Let us begin with a phenylalanine, set in a loop of the target, around which the starting binder gathered its own aromatic rings. The target was the zinc-finger of transposase IS204/IS1001/IS1096/IS1165, from Bacillota, and the binder was a 76-residue minibinder. Every structure and effect you will hear about came from modelling, plausible but never checked by experiment.

Here is the target: MDYIRTDADGQLTLTQSTEFLMIPSCLFGFVNESTSTGLSVSGRTVIRFCGSLRTENENPVCGRCGAKMHVNNHPGITLRHLPFGSYLSNVSLTRNQYVCPGCGNTRMQYISFKAPGHMITTELHQYTCDLLACGTYTNKEVAELTGLGKNVIKAIDKERLQELYTTPDGKLTRPEKHAKFLGIDEFKLHNGHRYATHIIDMETGHIL

And here is the starting binder: MTKEEIVKELEELVEKQPIPYRPFLGNMLHKLREAETKEEMILVLEVYIGFMEPGMKEVMEAAERILKELEEELRQ

Predicted complex (target, then binder):
């Protein structure tokens, strides 16, 4: 019945019989080794999952010269992950840094669940994008829901909008059949049709 | 009830929930999909029901009904 315990410091902790139910199943290759709790600066409980990555490639090869690479270091990394009810969460792990003995080139072990350019999981990145795309939440509310700082949310939103309106080669795309003459305020009124007209409506010459 | 039926029913209810409930309820669905026995599904439902917020009432009621049905099936 008791799935959470309060420790001697008043911190919440999962019982061993139930912690496996809260370990994120979407973190491919992650092996949880310990789970703890703490508090954020705002007083929310943070669940901390600490572990390692399974080795996917035991024989990494240098992309420059083809030599077998060696493990040079095991730096730590912490990623913010999805909230669990009212709790925030993060994942801390070590990962291999590989070095080429021939040319000195280095590379880091791949983490399939890390969002590019952010210290967050891909799942938290997608959740943040969904909140932003929905249009009913302010950036402050998104920050409270995700536990992310305002600058990270602004960066994610900017990147999200750029991806919607650029081709892989960086050129702006013409809006499709759902493009409308829209102001910024109308950006959040369309169900999944999130074209910013001041960015897209280049054919008319309007910034709307 | 089969796992596929349980997951489909709960999935449909979760899709109607506000986005802020998605991480918690989505993880419940993942754990149900990974479960291999009725006993494991019962444990998942018991734990997640215990953490549900009042705004999740529709999902909670369905999960509680499914939990009862699974428990009855084990007794038979």
């Amino acid at each position: 019945m008791d799935y959470i315990r309060t420790d001697a410091d008043g911190q919440l902790t999962l019982t061993q019989s139930t912690e496996f139910l809260m370990i994120p199943s979407c973190l491919f290759g992650f092996v949880n080794e310990s789970t703890s709790t703490g508090l954020s600066v705002s007083g929310r409980t943070v669940i901390r999952f600490c572990g390692s990555l399974r080795t996917e490639n035991e024989n990494p090869v240098c992309g420059r010269c083809g030599a077998k690479m060696h493990v040079n270091n095991h730096p730590g990394i912490t990623l913010r992950h999805l909230p669990f009810g009212s709790y925030l969460s993060n994942v801390s792990l070590t990962r291999n840094q590989y070095v080429c003995p021939g040319c000195g080139n280095t590379r880091m072990q791949y983490i399939s669940f890390k969002a590019p350019g952010h210290m967050i999981t891909t799942e938290l990145h997608q959740y943040t994008c969904d909140l932003l795309a929905c249009g009913t939440y302010t950036n402050k509310e998104v920050a409270e829901l995700t536990g992310l700082g305002k600058n990270v949310i602004k960066a994610i939103d900017k990147e999200r909008l750029q991806e919607l309106y650029t081709t892989p080669d960086g050129k702006l795309t013409r809006p499709e059949k759902h493009a409308k003459f829209l102001g910024i305020d109308e950006f959040k009124l369309h169900n999944g049709h999130r074209y910013a007209t001041h960015i897209i409506d280049m054919e008319t010459g309007h910034i709307l | 009830m089969t796992k596929e039926e349980i997951v489909k029913e709960l999935e449909e209810l979760v899709e109607k929930q506000p986005i802020p409930y998605r991480p918690f309820l989505g993880n419940m669905l993942h754990k149900l999909r990974e479960a291999e026995t009725k006993e494991e599904m019962i444990l998942v439902l018991e734990v997640y029901i215990g953490f549900m917020e009042p705004g999740m009432k529709e999902v909670m009621e369905a999960a509680e009904r499914i939990l009862k049905e699974l428990e009855e099936e084990l007794r038979q």

That phenylalanine was the target's F84, met by the binder's F24, Y48 and F51. Nearby, binder K31 and Y48 hydrogen-bonded to the target backbone around L21, while binder I19 and P20 lay against a patch centred on target L131.

We started with M41L and G50A, in binder helix 3, where neither old residue had a steady target contact. Grafting them onto the starting design improved its predicted grip, and this became the current lead. L41 still made no steady contact, A50 grazed target I4 and L12, and binder H30 now rested on target S25. Alanine may have steadied the helix better than glycine, though the mutations were not separated.

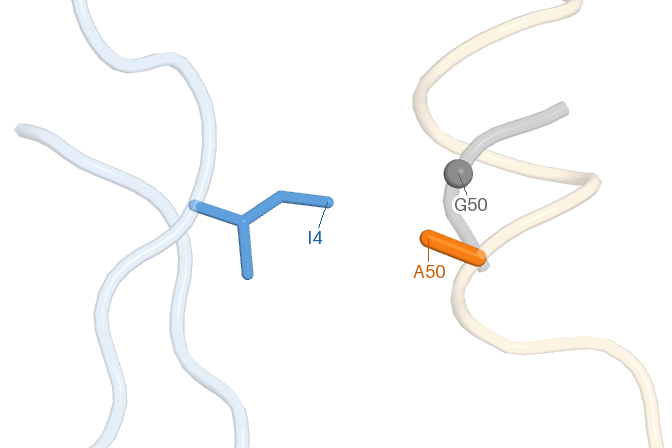
G50A beside target I4, with the old side chain in gray, the new in orange and the target in blue. These views use one predicted model apiece and draw its polar contacts as dashes; a bond that most other predictions lack is treated as absent in the text.

Round two paired E34L with L43F. In helix 2, E34 had hydrogen-bonded to target S25; in helix 3, L43 had packed against target Y3 and L21. The mutant was expected to bind less avidly than the current lead and was dropped. The binder shifted, L34 merely brushed S25, F43 lay on target F20, and binder F51 traded target F84 for Y3. The lost hydrogen bond or the bulkier ring could have been responsible.

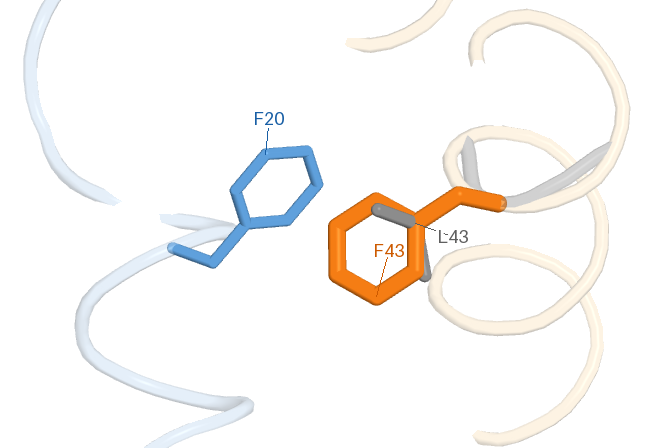
L43F near target F20, with the old binder laid onto the new pose.

Next came K31R, in helix 2. The lysine had packed on target L21 and hydrogen-bonded to S25 and the backbone of F20 and I23. Against the target, this variant performed worse in the model than the current lead. Arginine added a bond to the L21 backbone but lost S25, and the pose moved. Its broad, flat tip probably fitted less well than lysine's compact one.

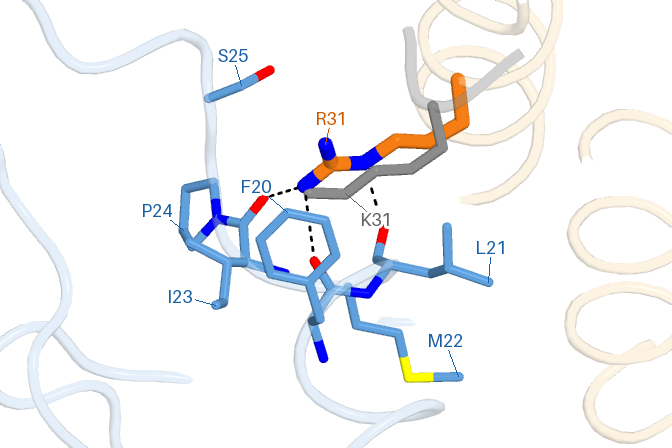
K31R beside the target stretch from F20 to S25.

Round four tried V47A, in helix 3, where valine had touched target Y3, L14 and L21. Grafting it onto the current lead loosened the predicted grip. Alanine reached target F20 and L21 but not Y3 or L14, and binder H30 and K31 let go of target S25. A lone methyl group was presumably too little to fill this hydrophobic space.

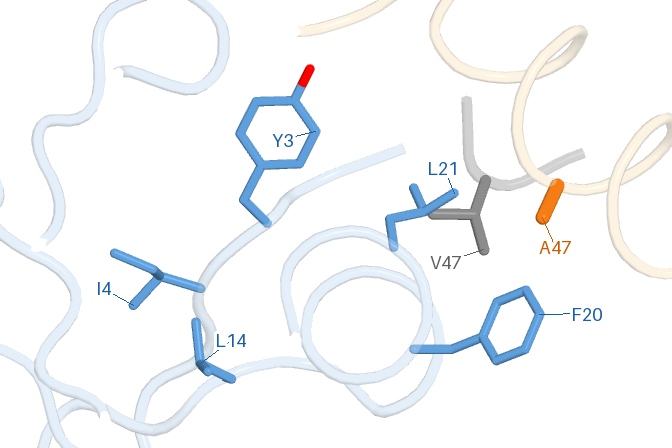
V47A among target Y3, I4, L14, F20 and L21.

Then came N27Q and H30V, in helix 2. N27 had bonded to the backbone of target L21, and H30 had leaned on target S25. This mutant was predicted to bind more avidly and became the current lead. Q27 bonded to the backbone of target M22 instead, while V30 only skimmed S25. Glutamine's extra reach may have suited that backbone, but either mutation could have contributed.

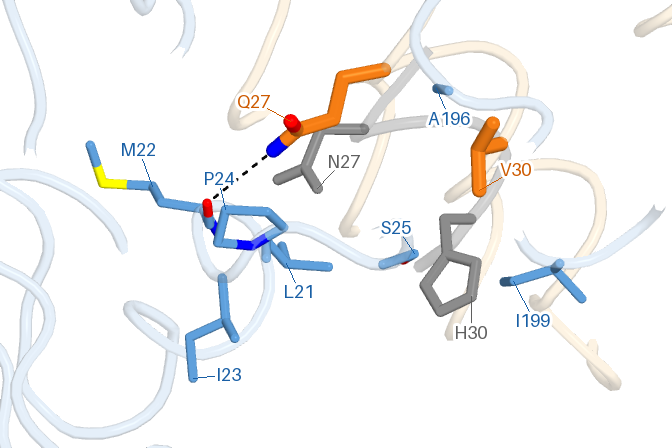
N27Q and H30V alongside target residues L21 to S25.

In round six, F51L replaced a helix 3 ring that had covered target I4, L12, T13, L14, F84 and Y87. The variant's modelled performance was on par with the current lead, which stayed. Leucine kept only L14 and F84, and binder F24 left target G85. Perhaps the remaining hydrophobic packing sufficed; the contacts alone would have suggested a cost.

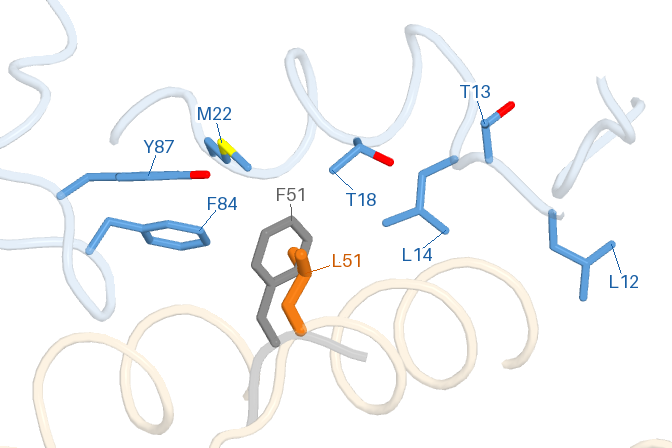
F51L among target L12, T13, L14, F84 and Y87.

Y21N changed a helix 2 tyrosine with no steady partner on the target. Adding it left the predicted grip essentially unchanged, and it was not kept. Asparagine found no partner either, so this position probably had little part in the interface.

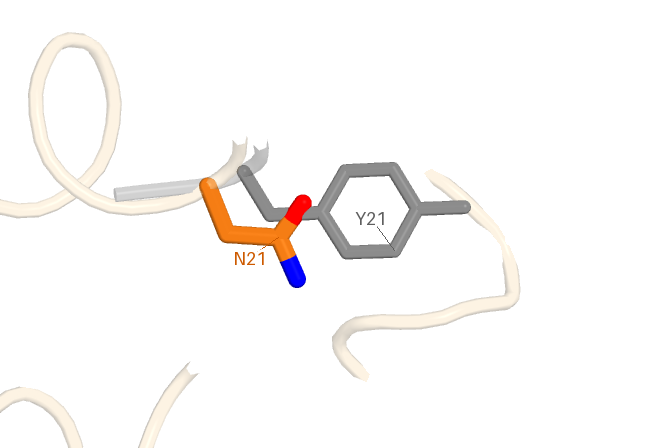
Y21N, with no target residue close enough to draw.

Round eight combined Q27N and A50E. Q27 had bonded to the target's M22 backbone, and A50 had grazed target I4 and L12. The mutant was expected to bind less avidly than the current lead. N27 only brushed target L21, M22 and F84, while E50 packed on target Y3. The shorter amide apparently missed its hydrogen bond, although an acid near hydrophobic residues may also have hurt.

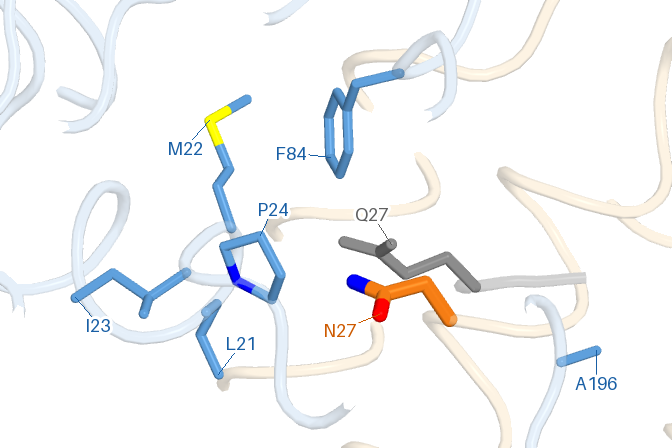
Q27N near target L21, M22 and F84.

Now take E15Y with Q27I. E15, in helix 1, had no steady contact, whereas Q27 held that M22 backbone bond. This variant performed far worse than the current lead in the prediction. Y15 made no steady contact, I27 hardly reached target L82, and binder K31 lost target S25. Isoleucine's side chain cannot hydrogen-bond, making it the likelier, though unproven, cause.

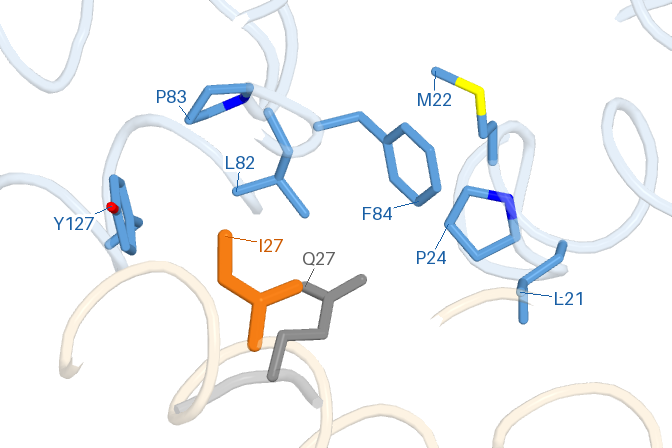
Q27I near target L21, M22, L82 and F84.

Round ten brought P20Y and F24I, in helix 2. P20 had sat on target L131, Y137 and L145, and F24 on target F84 and G85. Together the mutations loosened the predicted grip. Y20 bonded to the target backbone at G85 and S86 but left L131 and Y137. I24 kept only F84, which binder Y48 and F51 both abandoned. The new bonds seemingly could not repay the lost packing.

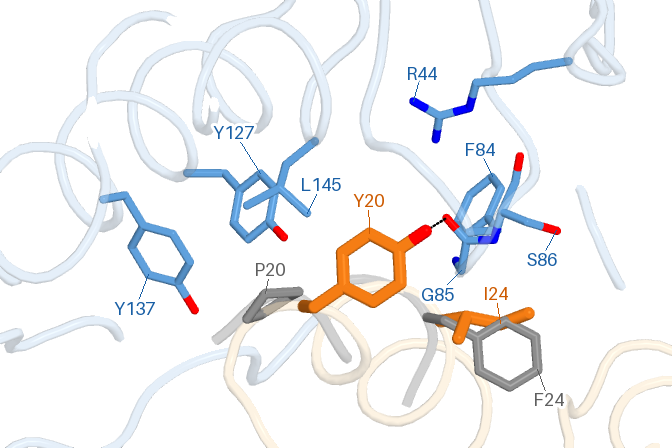
P20Y and F24I with target F84, G85, S86, Y137 and L145.

R33Q and Y48E followed. R33, in helix 2, had no steady contact; Y48, in helix 3, had bonded to the target's L21 backbone and packed on F84. The mutant was expected to bind far less avidly than the current lead. No reliable pose emerged, so I cannot describe new contacts. Plausibly, putting a charge where a ring had met hydrophobic surface did the damage.

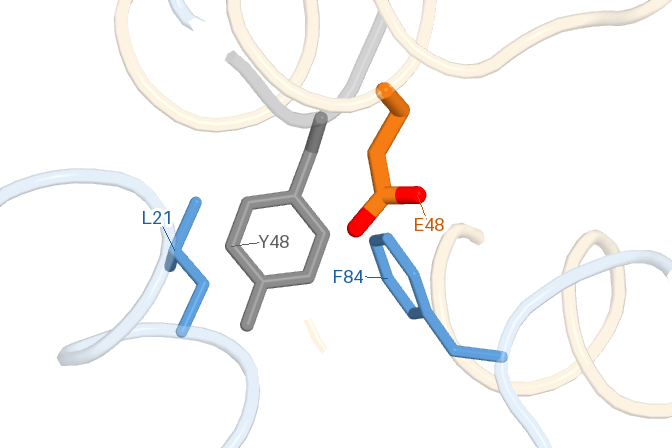
Y48E with target L21 and F84.

Round twelve tried E11K, at a helix 1 position without steady contact, and A50R, where alanine had lightly met target I4 and L12. In the model, the variant performed on par with the current lead and was set aside. The pose shifted, K11 remained unengaged, and R50 packed on I4, perhaps using its long hydrocarbon stem.

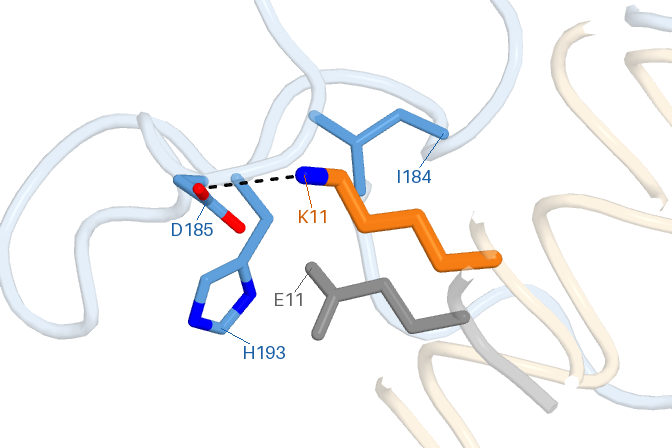
E11K with target I184, D185 and H193.

Then G26L put a side chain on a helix 2 glycine that had no steady contact. Grafting it onto the current lead left the predicted grip about the same, so glycine stayed. Leucine just grazed target E203, an acid that presumably offered it little.

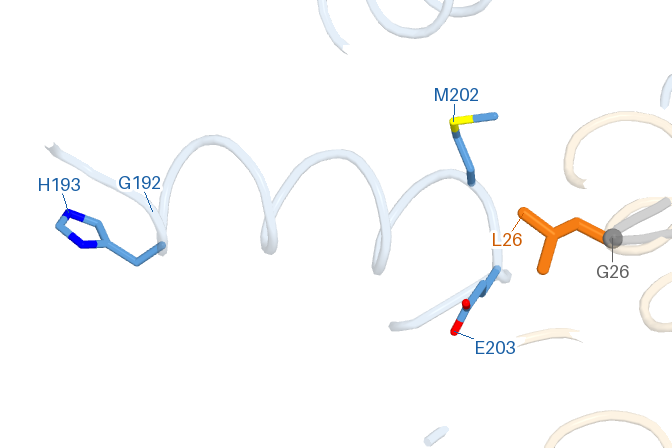
G26L near target G192, H193, M202 and E203.

Round fourteen joined P20I to V47H. The proline had packed on target L131, Y137 and L145, the valine on target L14 and L21. This mutant was predicted to bind far less avidly than the current lead. I20 gained a backbone bond to target Y127 but lost L131, and H47 left L14, lying on target T18, L21 and M22. Binder I19 slipped off target Y127 and C134, and Q27 lost its backbone bond. Larger side chains may have unsettled both patches.

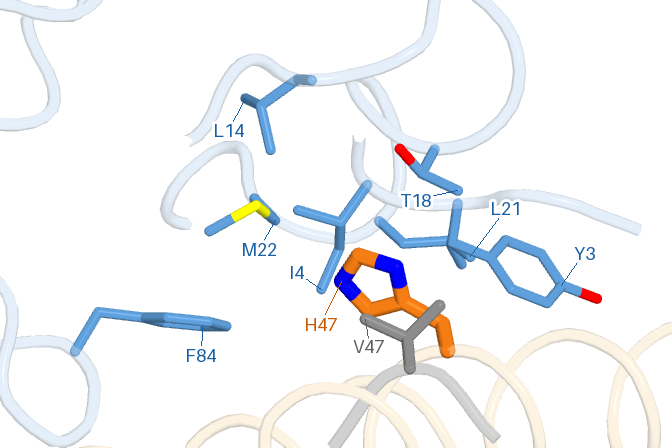
V47H among target L14, T18, L21 and M22.

Next were K31N and L43K. K31 had packed on target L21 and bonded to S25 and the I23 backbone; L43 had touched target Y3, F20 and L21. The variant's computed performance was far worse than the current lead's. N31 retained L21 and bonded only to its backbone, K43 kept just Y3, and binder Q27 lost target M22. Asparagine was probably too short, and lysine too polar for that patch, though their effects were not separated.

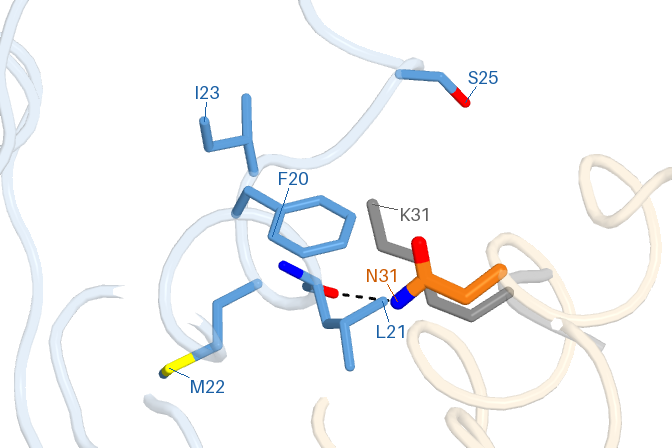
K31N beside target F20, L21, M22, I23 and S25.

Round sixteen tested F24M, where the ring had rested on target F84 and G85. Grafting it on improved the predicted grip, giving a new current lead. Methionine kept both partners, and binder P23 gained target P83. A flexible, unbranched side chain may have let helix 2 settle more snugly.

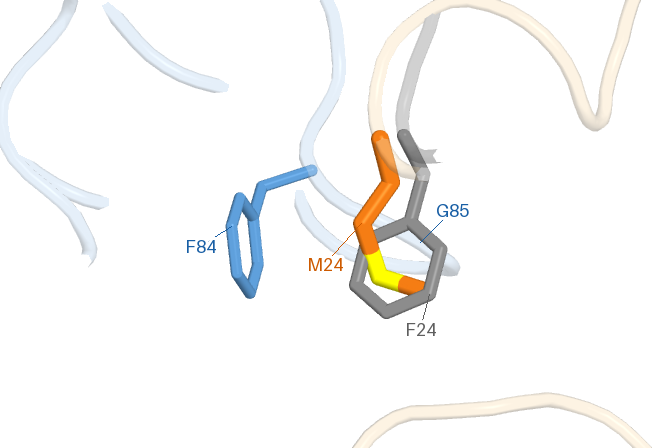
F24M against target F84 and G85.

R33E reversed the charge at a position with no steady contact. The mutant was expected to bind much as the current lead did, and was not kept. Glutamate made no steady contact either. That tolerance suggests Y48E, rather than R33Q, caused the earlier collapse.

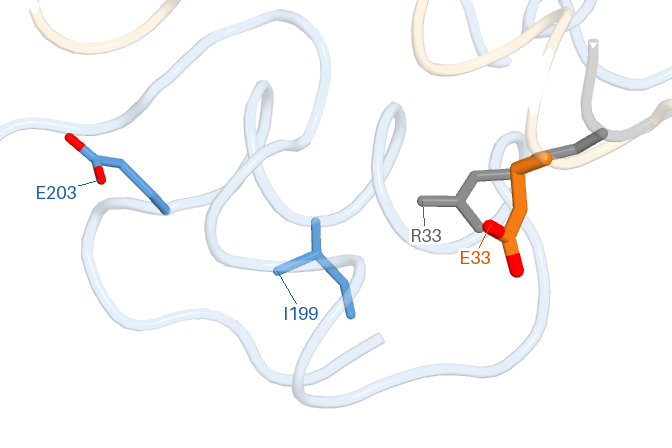
R33E with target I199 and E203.

So the best design came from round sixteen and carried F24M, N27Q, H30V, M41L and G50A. It was predicted to bind far better than the start, with a confidently modelled interface.

Here is its sequence: MTKEEIVKELEELVEKQPIPYRPMLGQMLVKLREAETKEELILVLEVYIAFMEPGMKEVMEAAERILKELEEELRQ

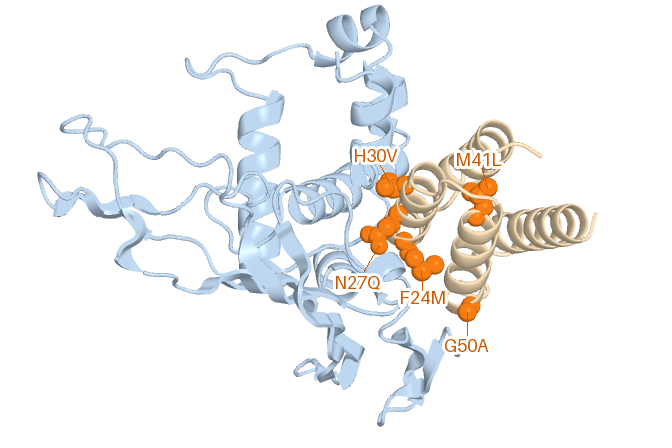
The final complex, with the target pale blue, the binder pale orange and the side chains changed from the start as orange spheres.

What, then, did this target want? The predictions favored hydrophobic packing joined to hydrogen bonds along its backbone from F20 to I23. Around target F84, they favored methionine at binder position 24, tyrosine at 48, and phenylalanine or leucine at 51. Beside target L21, they favored the binder's L43 and V47, and on the L131 patch its P20, alongside the untested I19. For hydrogen bonds, they favored the reach of binder Q27 and K31, with E34 meeting target S25.

They disfavored arginine at binder position 31 and alanine at 47. On the weaker evidence of paired mutations, they also argued against charges at 43 and 48, extra bulk at 20, 43 and 47, and shorter side chains at 27 and 31. Changes at binder positions 21, 26 and 33, with no steady hold on the target, made little predicted difference.